Biochemist: The target is a HEAT repeat domain-containing protein from bacteria.

Target sequence: MKKEVSDRELKKIVADFLEMGHVDNIFEMFKRDKSYYCWTGELLDDERFGVRLGITVLFEELKLHCEDDIHLAVDSLCNALKESPPHVRGDAVNILGIIGSEDALVCVRNALEDDSPQVREVAKDVLEECE

Starting antibody Fv, VH and VL, each numbered straight along its chain: VH: QVQLQESGPGLVAPSQSLSITCTVSGFPRTAHFDNWVRQPPGKGLEWLGMIITAVYKFYNSALKSRLSISKDNSKSQVFLKMNSLHTDDTARYYCARENNLYMDYWGQGTTVTVSS VL: DIVLTQSPASLSASVGETVTITCRASGNIYNALAWYQQKQGKSPQLLVYYASNLEDGVPSRFSGSGSGTQYSLKINSLQPDDFGSYYCQHQDEWMTFGGGTKLEIK

Folding the sequences together gives this model.
């Protein structure tokens, strides 16, 4: 394996771009190669709020322009609901609400029972908007 | 050109409710997050809350029970409502556009005086 | 919740002097710190973002620096137009401001 950027290296670069506000570069990256959607939950698991906010902005843009593809992130985001700190789980619930597919909303409904009051509140608000 | 303009009631009695409208222009209606910040006379800046999506919002915890932030992208408007006003709520109220963790455009602010 | 402690609360200086205002965060904020200038009677204006990047149109005599929990705004060759209040700011799920520094020209 020579001269190729590893997935780990690329994930770090993506997170750095999101923190710096370069969401448009990441939008074009996801638009060109849909395999990156499965990284969403892993990218969201970042202690820097700027990265998590950047992913929210990214998915607002993807919802508008790539609606047929955004469901590809659902499994990754649902896994984040099991494995991440409460702040990350709240962001995951919000993004699942942006996606809005039936499989996304199953995970949002499960978050009504989350240990964190903040996560439960986000889940409630998302479901009220979708109903 | 990005512009934000607050419009509020001016004078409000204690125990009543405050409603302020921020009208925004010069950027896409769905492509921004909005913050509300207030400044009591002679004092510093106090963040009130932000709205990311119609359902994803954050509030200053000390004020959360009295605050509601909403938006209507079709009208390019963001709304602040505060209940149970006290004279300490007298302040200049600003809306500001967020660009990735910082506020690059601010409205001119609107002064709200809470007095009987 | 991150708390920003800004110092000094007020400062008097003469035109041509160099001043430094500091902002200490209660925990690591990863350079996610902005500085705002507020002239009397006006709205705040962004000066510096991401600790050290100057906003377009801000004179180069302003500079931001720092990392971790310690941040500074430096104003070289102070001009009459520089007086007013200065605020540091950080955003996580919560936005917080420093208490402000009032800069008065002697």
């Amino acid at each position: 394996m020579k001269k190729e950027v590893s997935d780990r290296e690329l994930k770090k670069i993506v997170a750095d771009f999101l923190e710096m506000g370069h969401v448009d570069n990441i939008f074009e990256m996801f638009k060109r190669d849909k395999s990156y959607y499965c990284w969403t939950g892993e990218l969201l698991d970042d202690e820097r709020f700027g990265v998590r906010l950047g992913i929210t902005v990214l998915f607002e843009e993807l919802k508008l322009h790539c609606e047929d593809d955004i469901h590809l992130a659902v499994d990754s985001l649902c896994n984040a609901l099991k494995e991440s700190p409460p702040h990350v789980r709240g962001d995951a619930v919000n993004i699942l609400g942006i996606i809005g597919s039936e499989d996304a909303l199953v995970c949002v409904r499960n978050a009504l029972e989350d240990d964190s009051p903040q996560v439960r509140e986000v889940a409630k608000d998302v479901l009220e908007e979708c109903e | 050109q990005v512009q934000l303009q607050e419009s509020g009631p001016g004078l409000v009695a204690p125990s009543q409710s405050l409603s302020i409208t921020c009208t925004v222009s010069g950027f896409p209606r769905t492509a921004h997050f909005d913050n509300w910040v207030r400044q009591p006379p002679g004092k510093g800046l106090e963040w009130l809350g932000m709205i990311i999506t119609a359902v994803y919002k954050f509030y200053n915890s000390a004020l959360k029970s009295r605050l509601s932030i909403s938006k209507d992208n079709s009208k390019s408007q963001v709304f602040l409502k505060m209940n149970s006003l006290h004279t300490d709520d007298t302040a200049r109220y600003y809306c500001a556009r967020e660009n990735n963790l910082y506020m690059d455009y601010w409205g001119q602010g609107t002064t709200v005086t809470v007095s009987s | 919740d991150i708390v920003l402690t800004q110092s000094p609360a007020s400062l008097s200086a003469s035109v041509g002097e160099t001043v430094t205002i500091t902002c200490r965060a209660s925990g690591n904020i990863y350079n996610a710190l902005a500085w705002y200038q507020q002239k009397q009677g006006k709205s705040p204006q962004l000066l510096v973002y991401y600790a050290s990047n100057l906003e377009d149109g801000v004179p180069s005599r302003f500079s931001g620096s720092g990392s971790g929990t310690q941040y500074s705004l430096k104003i070289n060759s102070l001009q009459p137009d520089d007086f007013g209040s200065y605020y540091c700011q950080h955003q996580d799920e919560w936005m917080t401001f420093g208490g402000g520094t009032k800069l008065e020209i002697k």

Every structure and every binding effect discussed here comes from a computer model and its interface score, not from a measurement.

Take Y56F in VH first. Residue 56 sits in CDR-H2, and the change removes only the tyrosine's hydroxyl. What happens?

Structural biologist: The design scores below the starting Fv, which stays the baseline. In the baseline, VH Tyr56 lies against the target's Gly90, Asp91, Asn94 and Val122, and it hydrogen-bonds to Asp91, both to the side chain and to the backbone. With Phe56 the model doesn't settle on a reliable placement, so its new contacts can't be read. A likely reason for the drop is that phenylalanine can't make the hydrogen bonds to Asp91.

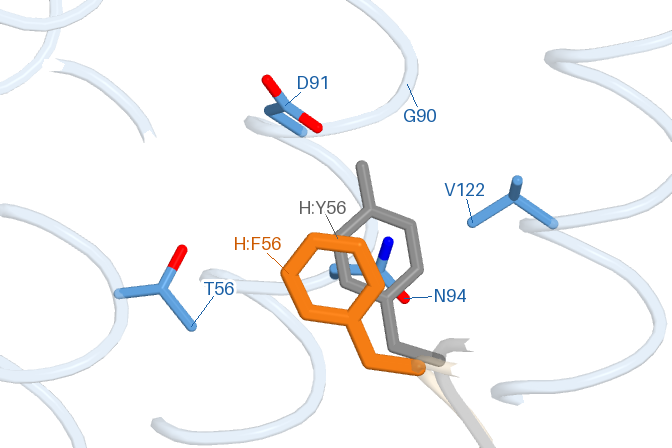
Close-up of Y56F in VH, with the old side chain in gray, the new one in orange and the target's Thr56, Gly90, Asp91, Asn94 and Val122 in blue. Throughout, dashed lines are the polar contacts of just the one model drawn; the description keeps to bonds found in a majority of the models.

Biochemist: Now A54S in VH, also in CDR-H2. It adds a small hydroxyl. How does it fare?

Structural biologist: It is level with the baseline by the score, so the baseline is unchanged. Ala54 only grazes the target's Glu129, while Ser54 forms a hydrogen bond with it. The extra bond brings no predicted gain, perhaps because it replaces bonds that both partners would otherwise make with water.

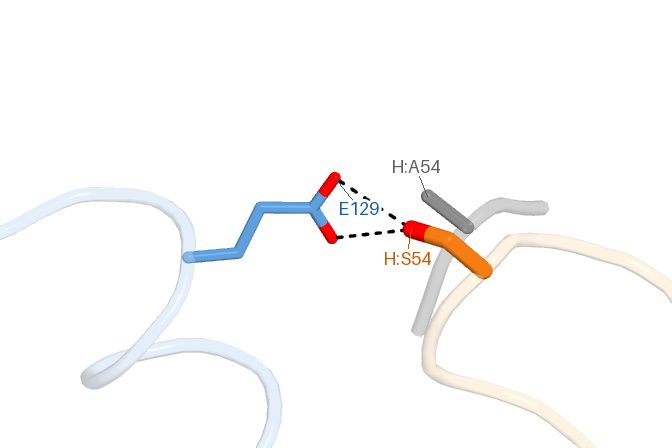
Close-up of A54S in VH beside the target's Glu129.

Biochemist: I52L in VH keeps the residue greasy and the same size, and moves only the branch point. It is in CDR-H2 again. What does the model say?

Structural biologist: This design is superior by the score and becomes the new baseline. Ile52 rests on the target's Leu53. Leu52 touches Leu53, Thr56 and Val57, but only lightly. Around it, VH Phe33 trades Val57 for Phe49, and VH Tyr56 gains contact with the target's Thr56 while losing Val122 and its hydrogen bond to the Asp91 backbone. These contacts don't clearly explain the gain, though the change stands alone, so the credit belongs to it.

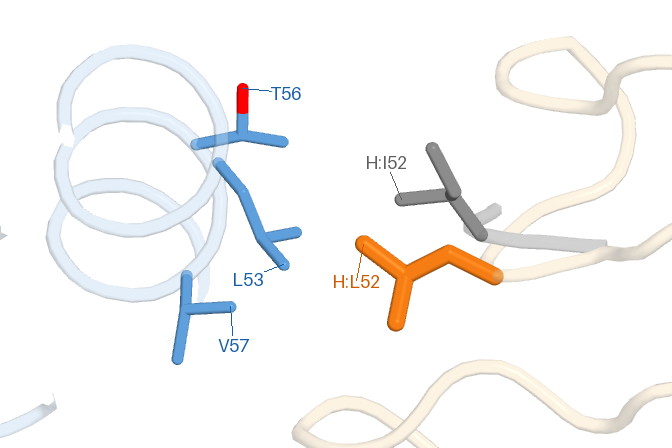
Close-up of I52L in VH with the target's Leu53, Thr56 and Val57.

Biochemist: Next come two changes in VH together: F33V in CDR-H1, which shrinks an aromatic side chain, and E98M in CDR-H3, which swaps a negative charge for a greasy chain. Where does the pair land?

Structural biologist: Above the baseline, so both changes are carried forward. Phe33 packs against the target's Phe49 and Leu53, whereas Val33 makes only slight contact with Leu53 and Val57. Residue 98 brushes Leu53 either way. The larger effect is that the whole modelled pose shifts. VH Arg29 now forms a salt bridge with the target's Asp24 and lies along Glu61, and VH Ala31 reaches Glu60. In exchange, VH Tyr56 loses Asp91, VH Asn100 loses its hydrogen bond to the Glu19 backbone, and VH Leu101 leaves Phe49. The new pairing of opposite charges may help, but nothing here separates F33V from E98M.

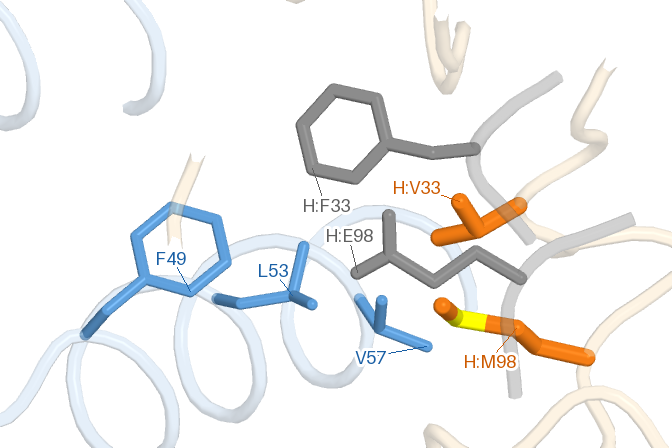
Close-up of F33V and E98M in VH with the target's Phe49, Leu53 and Val57.

Biochemist: Another pair, both in CDR-H2 of VH: L52N, greasy to polar, and Y56R, aromatic to positively charged. The outcome?

Structural biologist: Far inferior by the score, and the baseline holds. Leu52 had come to pack on the target's Thr56, Val57 and Glu60, but Asn52 packs only on Leu53. Arg56 does gain a salt bridge with Asp91 and touches Gly90, Asn94 and Val122, while giving up Tyr56's contacts with the target's Leu53 and Thr56. Elsewhere, the salt bridge from VH Arg29 to Asp24 disappears. One plausible reading is that a new charge pair doesn't repay the lost greasy contact, though the two changes can't be told apart.

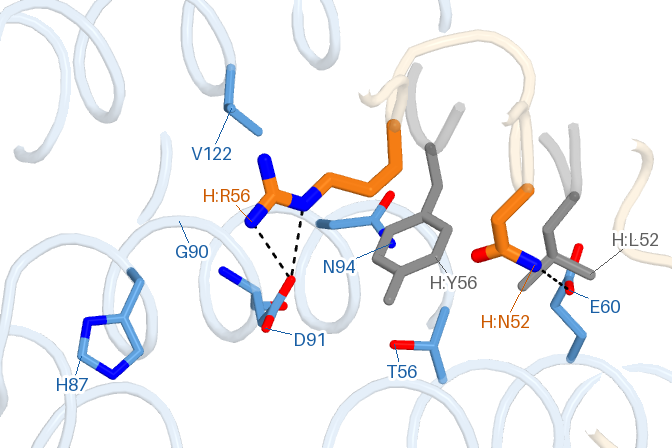
Close-up of L52N and Y56R in VH with the target's Thr56, Glu60, His87, Gly90, Asp91, Asn94 and Val122.

Biochemist: What if residue 56 of VH takes a negative charge instead, as Y56E, together with D92W in CDR-L3 of VL, which trades a negative charge for a large aromatic ring?

Structural biologist: That design is expected to hurt binding badly, and the baseline stays. Glu56 keeps Asn94, now with a hydrogen bond, but loses the target's Leu53 and Thr56 and sits close to Asp91, which carries the same charge. Repulsion there is a reasonable suspect. In VL, Asp92 barely meets Phe49, while Trp92 lies on Glu47 and Arg48, and the neighbouring VL Glu93 loses its packing on Phe49. How much each change contributes is unknown.

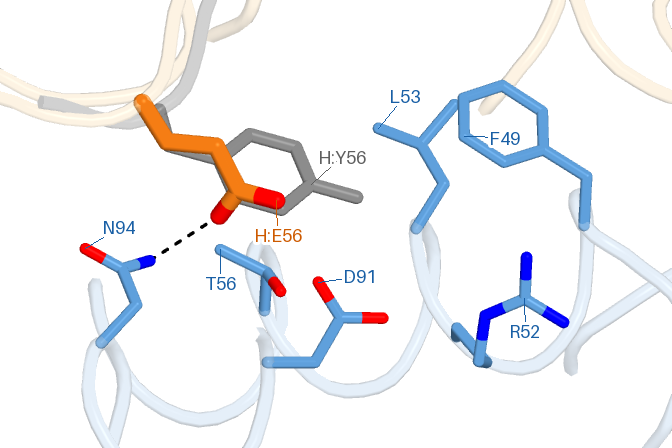
Close-up of Y56E in VH with the target's Phe49, Arg52, Leu53, Thr56, Asp91 and Asn94.

Biochemist: Stay in CDR-L3 of VL, with a single change: Q91K, neutral to positively charged. Does the score move?

Structural biologist: It moves up, and Lys91 joins the baseline. Gln91 makes only faint contact with the target's Glu19 and Gly50. Lys91 packs on Gly50 and hydrogen-bonds to the backbone of Glu19, although VL Tyr50 loses its own hydrogen bond to Glu19. A positive charge beside an acidic residue is probably part of the benefit.

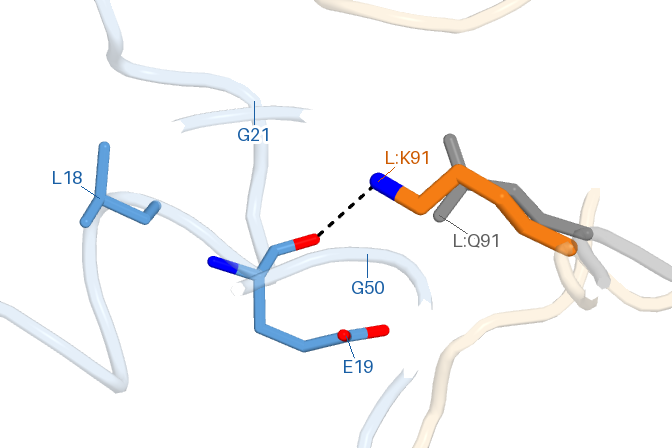
Close-up of Q91K in VL with the target's Leu18, Glu19, Gly21 and Gly50.

Biochemist: Now T30Y in CDR-H1 of VH with D92F in CDR-L3 of VL. Both bring in an aromatic ring. What is the effect?

Structural biologist: Practically none by the score, so neither is adopted. Thr30 skims the target's Glu61 and Leu64. Tyr30 packs on Leu64, and its backbone hydrogen-bonds to Glu61. Phe92 lies on Glu47 and Arg48 and bonds backbone to backbone with Phe49. Meanwhile VL Glu93 loses both its packing on Phe49 and its salt bridge with Arg52. Gains and losses may cancel, but the pair hides what each change does alone.

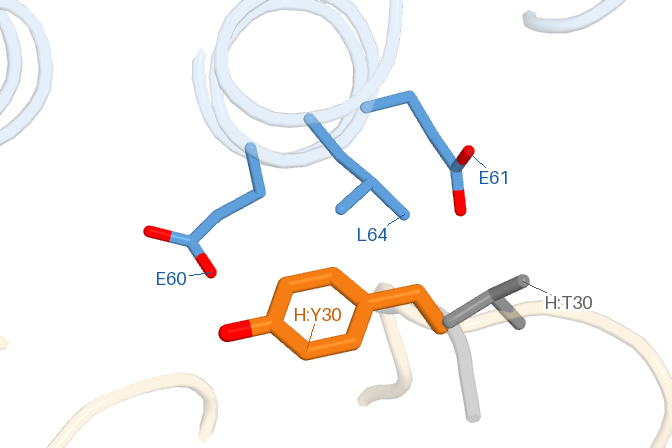
Close-up of T30Y in VH with the target's Glu60, Glu61 and Leu64.

Biochemist: Two leucines in VH become isoleucines: L52I in CDR-H2 and L101I in CDR-H3. The greasy character stays and only the shape differs. Is that enough to matter?

Structural biologist: Yes, it scores below the baseline, which is kept. Leu52 covers the target's Thr56, Val57 and Glu60, while Ile52 falls back on Leu53. Ile101 still touches Gly21 and Leu53 and adds Glu19 and Gly50, but loses Val23. VH Tyr56 recovers its hydrogen bonds to Asp91 yet leaves the target's Leu53 and Thr56. Side-chain shape seems to matter, and for residue 52 this agrees with the earlier single change, where leucine outscored isoleucine. The part played by residue 101 is unclear.

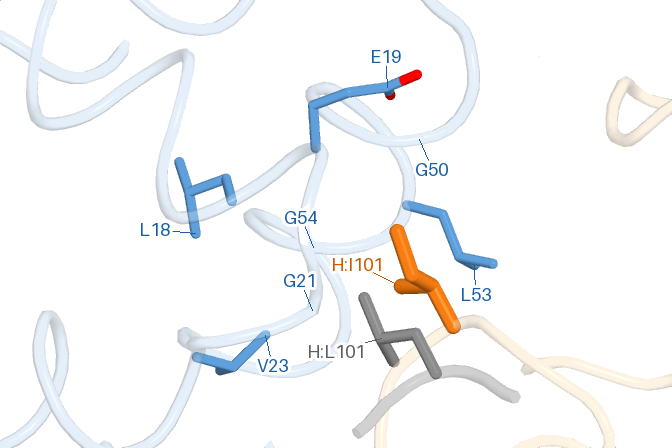
Close-up of L101I in VH with the target's Leu18, Glu19, Gly21, Val23, Gly50, Leu53 and Gly54.

Biochemist: F58H, in CDR-H2 of VH, replaces one aromatic ring with a more polar one. How does it compare?

Structural biologist: It comes out even with the baseline, which remains in place. Phe58 and His58 both pack on the target's Phe49, and the neighbouring VH Met50 moves from Phe49 to Leu53. Since both side chains are flat rings, either can plausibly serve against Phe49.

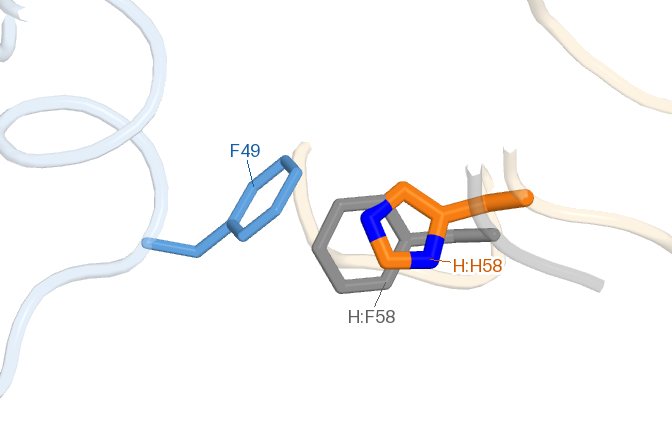
Close-up of F58H in VH with the target's Phe49.

Biochemist: A further VH pair: A31V in CDR-H1, slightly larger and greasier, and V55T in CDR-H2, similar in size but with a hydroxyl. What follows?

Structural biologist: The design is superior by the score, and both changes enter the baseline. Val31 still packs on the target's Glu60 and Glu61, though the backbone hydrogen bond from residue 31 to Glu61 is gone. Thr55 keeps all of Val55's contacts, with Asp125, Val126 and Glu129, and adds a hydrogen bond to Asn94. VH Thr30 now reaches Leu64, VH Tyr56 regains Asp91, and VL Tyr50 hydrogen-bonds to Arg48. Threonine's polar group probably suits the mixed surface around residue 55, but the gain belongs to the pair.

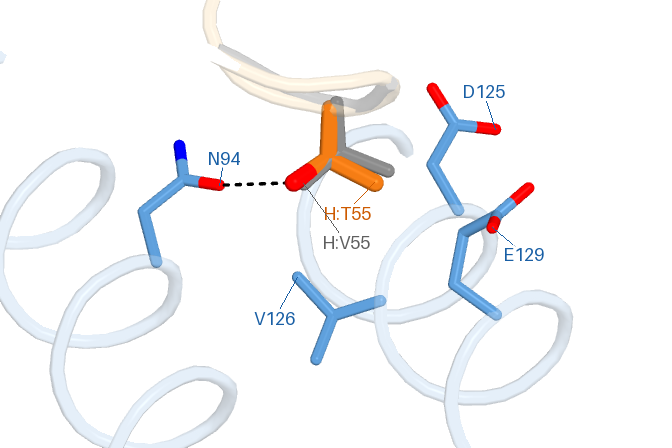
Close-up of V55T in VH with the target's Asn94, Asp125, Val126 and Glu129.

Biochemist: In VL, Y30F in CDR-L1 strips a hydroxyl from a tyrosine, much as Y56F does in VH. Same result?

Structural biologist: No, this one ties with the baseline, which doesn't change. Tyr30 and Phe30 both pack on the target's Glu47 and Arg48. The salt bridge between VL Lys91 and Glu19 drops out of the model, without a visible cost in the score. The ring appears to do most of the work here, and the hydroxyl little.

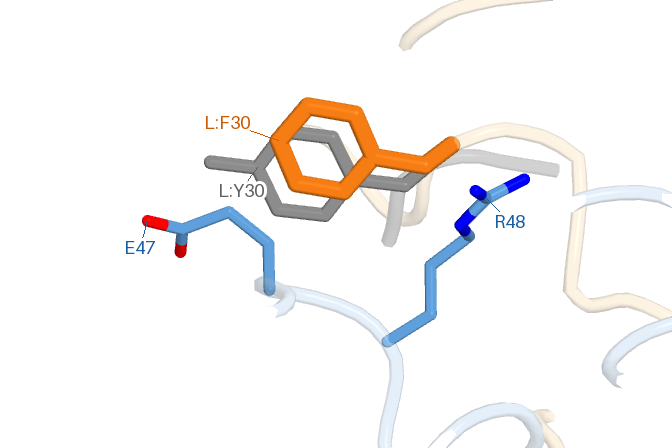
Close-up of Y30F in VL with the target's Glu47 and Arg48.

Biochemist: And Y30F in VL combined with A54P in CDR-H2 of VH, which puts a rigid proline in place of alanine?

Structural biologist: Again there is no real difference by the score, and the baseline stands. Pro54 packs on the target's Glu129 just as Ala54 does, and Phe30 stays on Glu47 and Arg48. The Lys91 salt bridge to Glu19 is missing here too. With the main contacts preserved, a flat result is unsurprising.

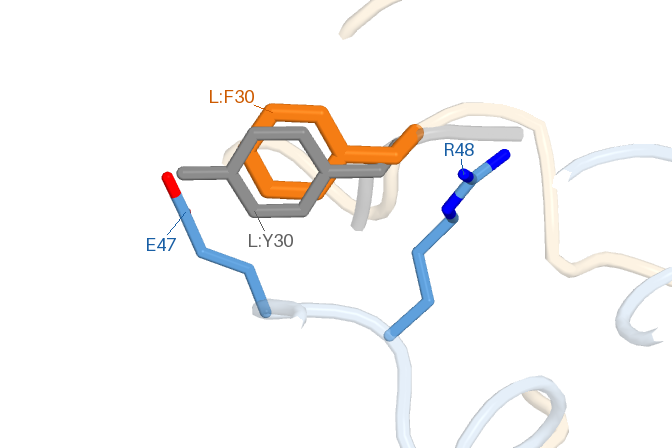
Close-up of Y30F in VL with the target's Glu47 and Arg48.

Biochemist: Consider T53I with Y56W, both in CDR-H2 of VH. One makes a small polar side chain greasy, and the other enlarges an aromatic ring. What is predicted?

Structural biologist: A large loss, so the baseline is retained. Ile53 stays on the target's Glu60, as Thr53 does. Trp56 holds on to Asn94 but gives up Tyr56's contacts with the target's Thr56 and Asp91. Nearby, VH Thr55 loses its hydrogen bond to Asn94 and its packing on Asp125, and VH Ala54 leaves Glu129. Tryptophan's bulk may be disturbing the loop, though T53I can't be cleared of blame.

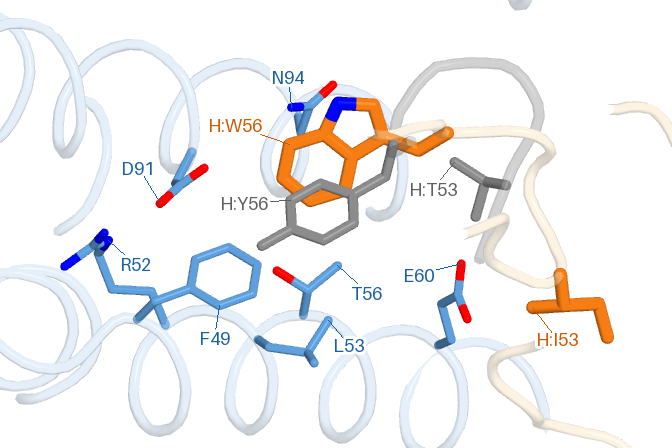
Close-up of T53I and Y56W in VH with the target's Phe49, Arg52, Leu53, Thr56, Glu60, Asp91 and Asn94.

Biochemist: So which design ends up on top?

Structural biologist: The one that brought in A31V and V55T. It carries A31V, F33V, I52L, V55T and E98M in VH and Q91K in VL, and it scores far above the starting Fv, with a confidently modelled interface.

Best design, VH and VL: VH: QVQLQESGPGLVAPSQSLSITCTVSGFPRTVHVDNWVRQPPGKGLEWLGMILTATYKFYNSALKSRLSISKDNSKSQVFLKMNSLHTDDTARYYCARMNNLYMDYWGQGTTVTVSS VL: DIVLTQSPASLSASVGETVTITCRASGNIYNALAWYQQKQGKSPQLLVYYASNLEDGVPSRFSGSGSGTQYSLKINSLQPDDFGSYYCQHKDEWMTFGGGTKLEIK

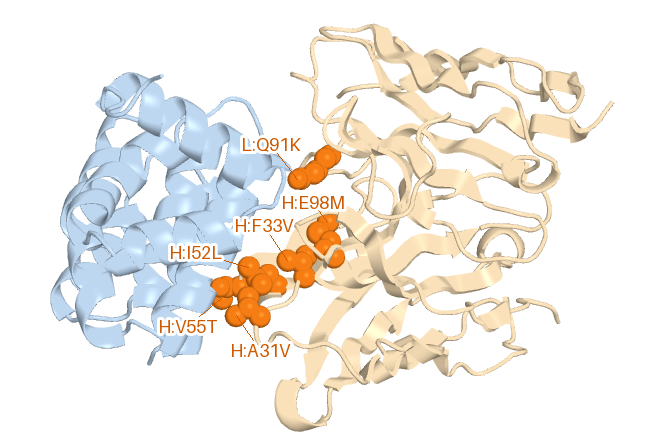
The whole final complex, with the target in pale blue, the binder in pale orange and the side chains that differ from the start as orange spheres.

Biochemist: What, then, does this target want from a binder?

Structural biologist: The predictions favor a greasy, well-shaped centre with polar and charged contacts around it. In VH, residue 52 faces the target's Thr56 and Val57 and prefers leucine. Isoleucine is inferior, and asparagine appears only in a design that fails badly. Residue 56 is best left as tyrosine: phenylalanine alone scores lower, and arginine, glutamate and tryptophan all sit in much weaker designs, each with a second change. Leu101 packs among Gly21, Val23, Leu53 and Val57 and is a sensible one to keep, though its isoleucine version was tried only alongside L52I.

Biochemist: And around that centre?

Structural biologist: The target offers many acidic residues, so positive charge can pay where it fits. Lysine at VL 91, near Glu19, is the clearest case, and VH Arg29 pairs with Asp24 in the final model. Y56R warns against giving up a well-packed tyrosine for a salt bridge, and Y56E against placing a negative charge near Asp91. Threonine at VH 55 and valine at VH 31 are favored as a pair, as are valine at VH 33 and methionine at VH 98.

Biochemist: Where is there freedom?

Structural biologist: VH 54 accepts serine, and proline too when paired with Y30F. VH 58 takes phenylalanine or histidine against Phe49, and VL 30 takes tyrosine or phenylalanine against Glu47 and Arg48. VH 30, VH 53 and VL 92 remain open questions, because they changed only in company.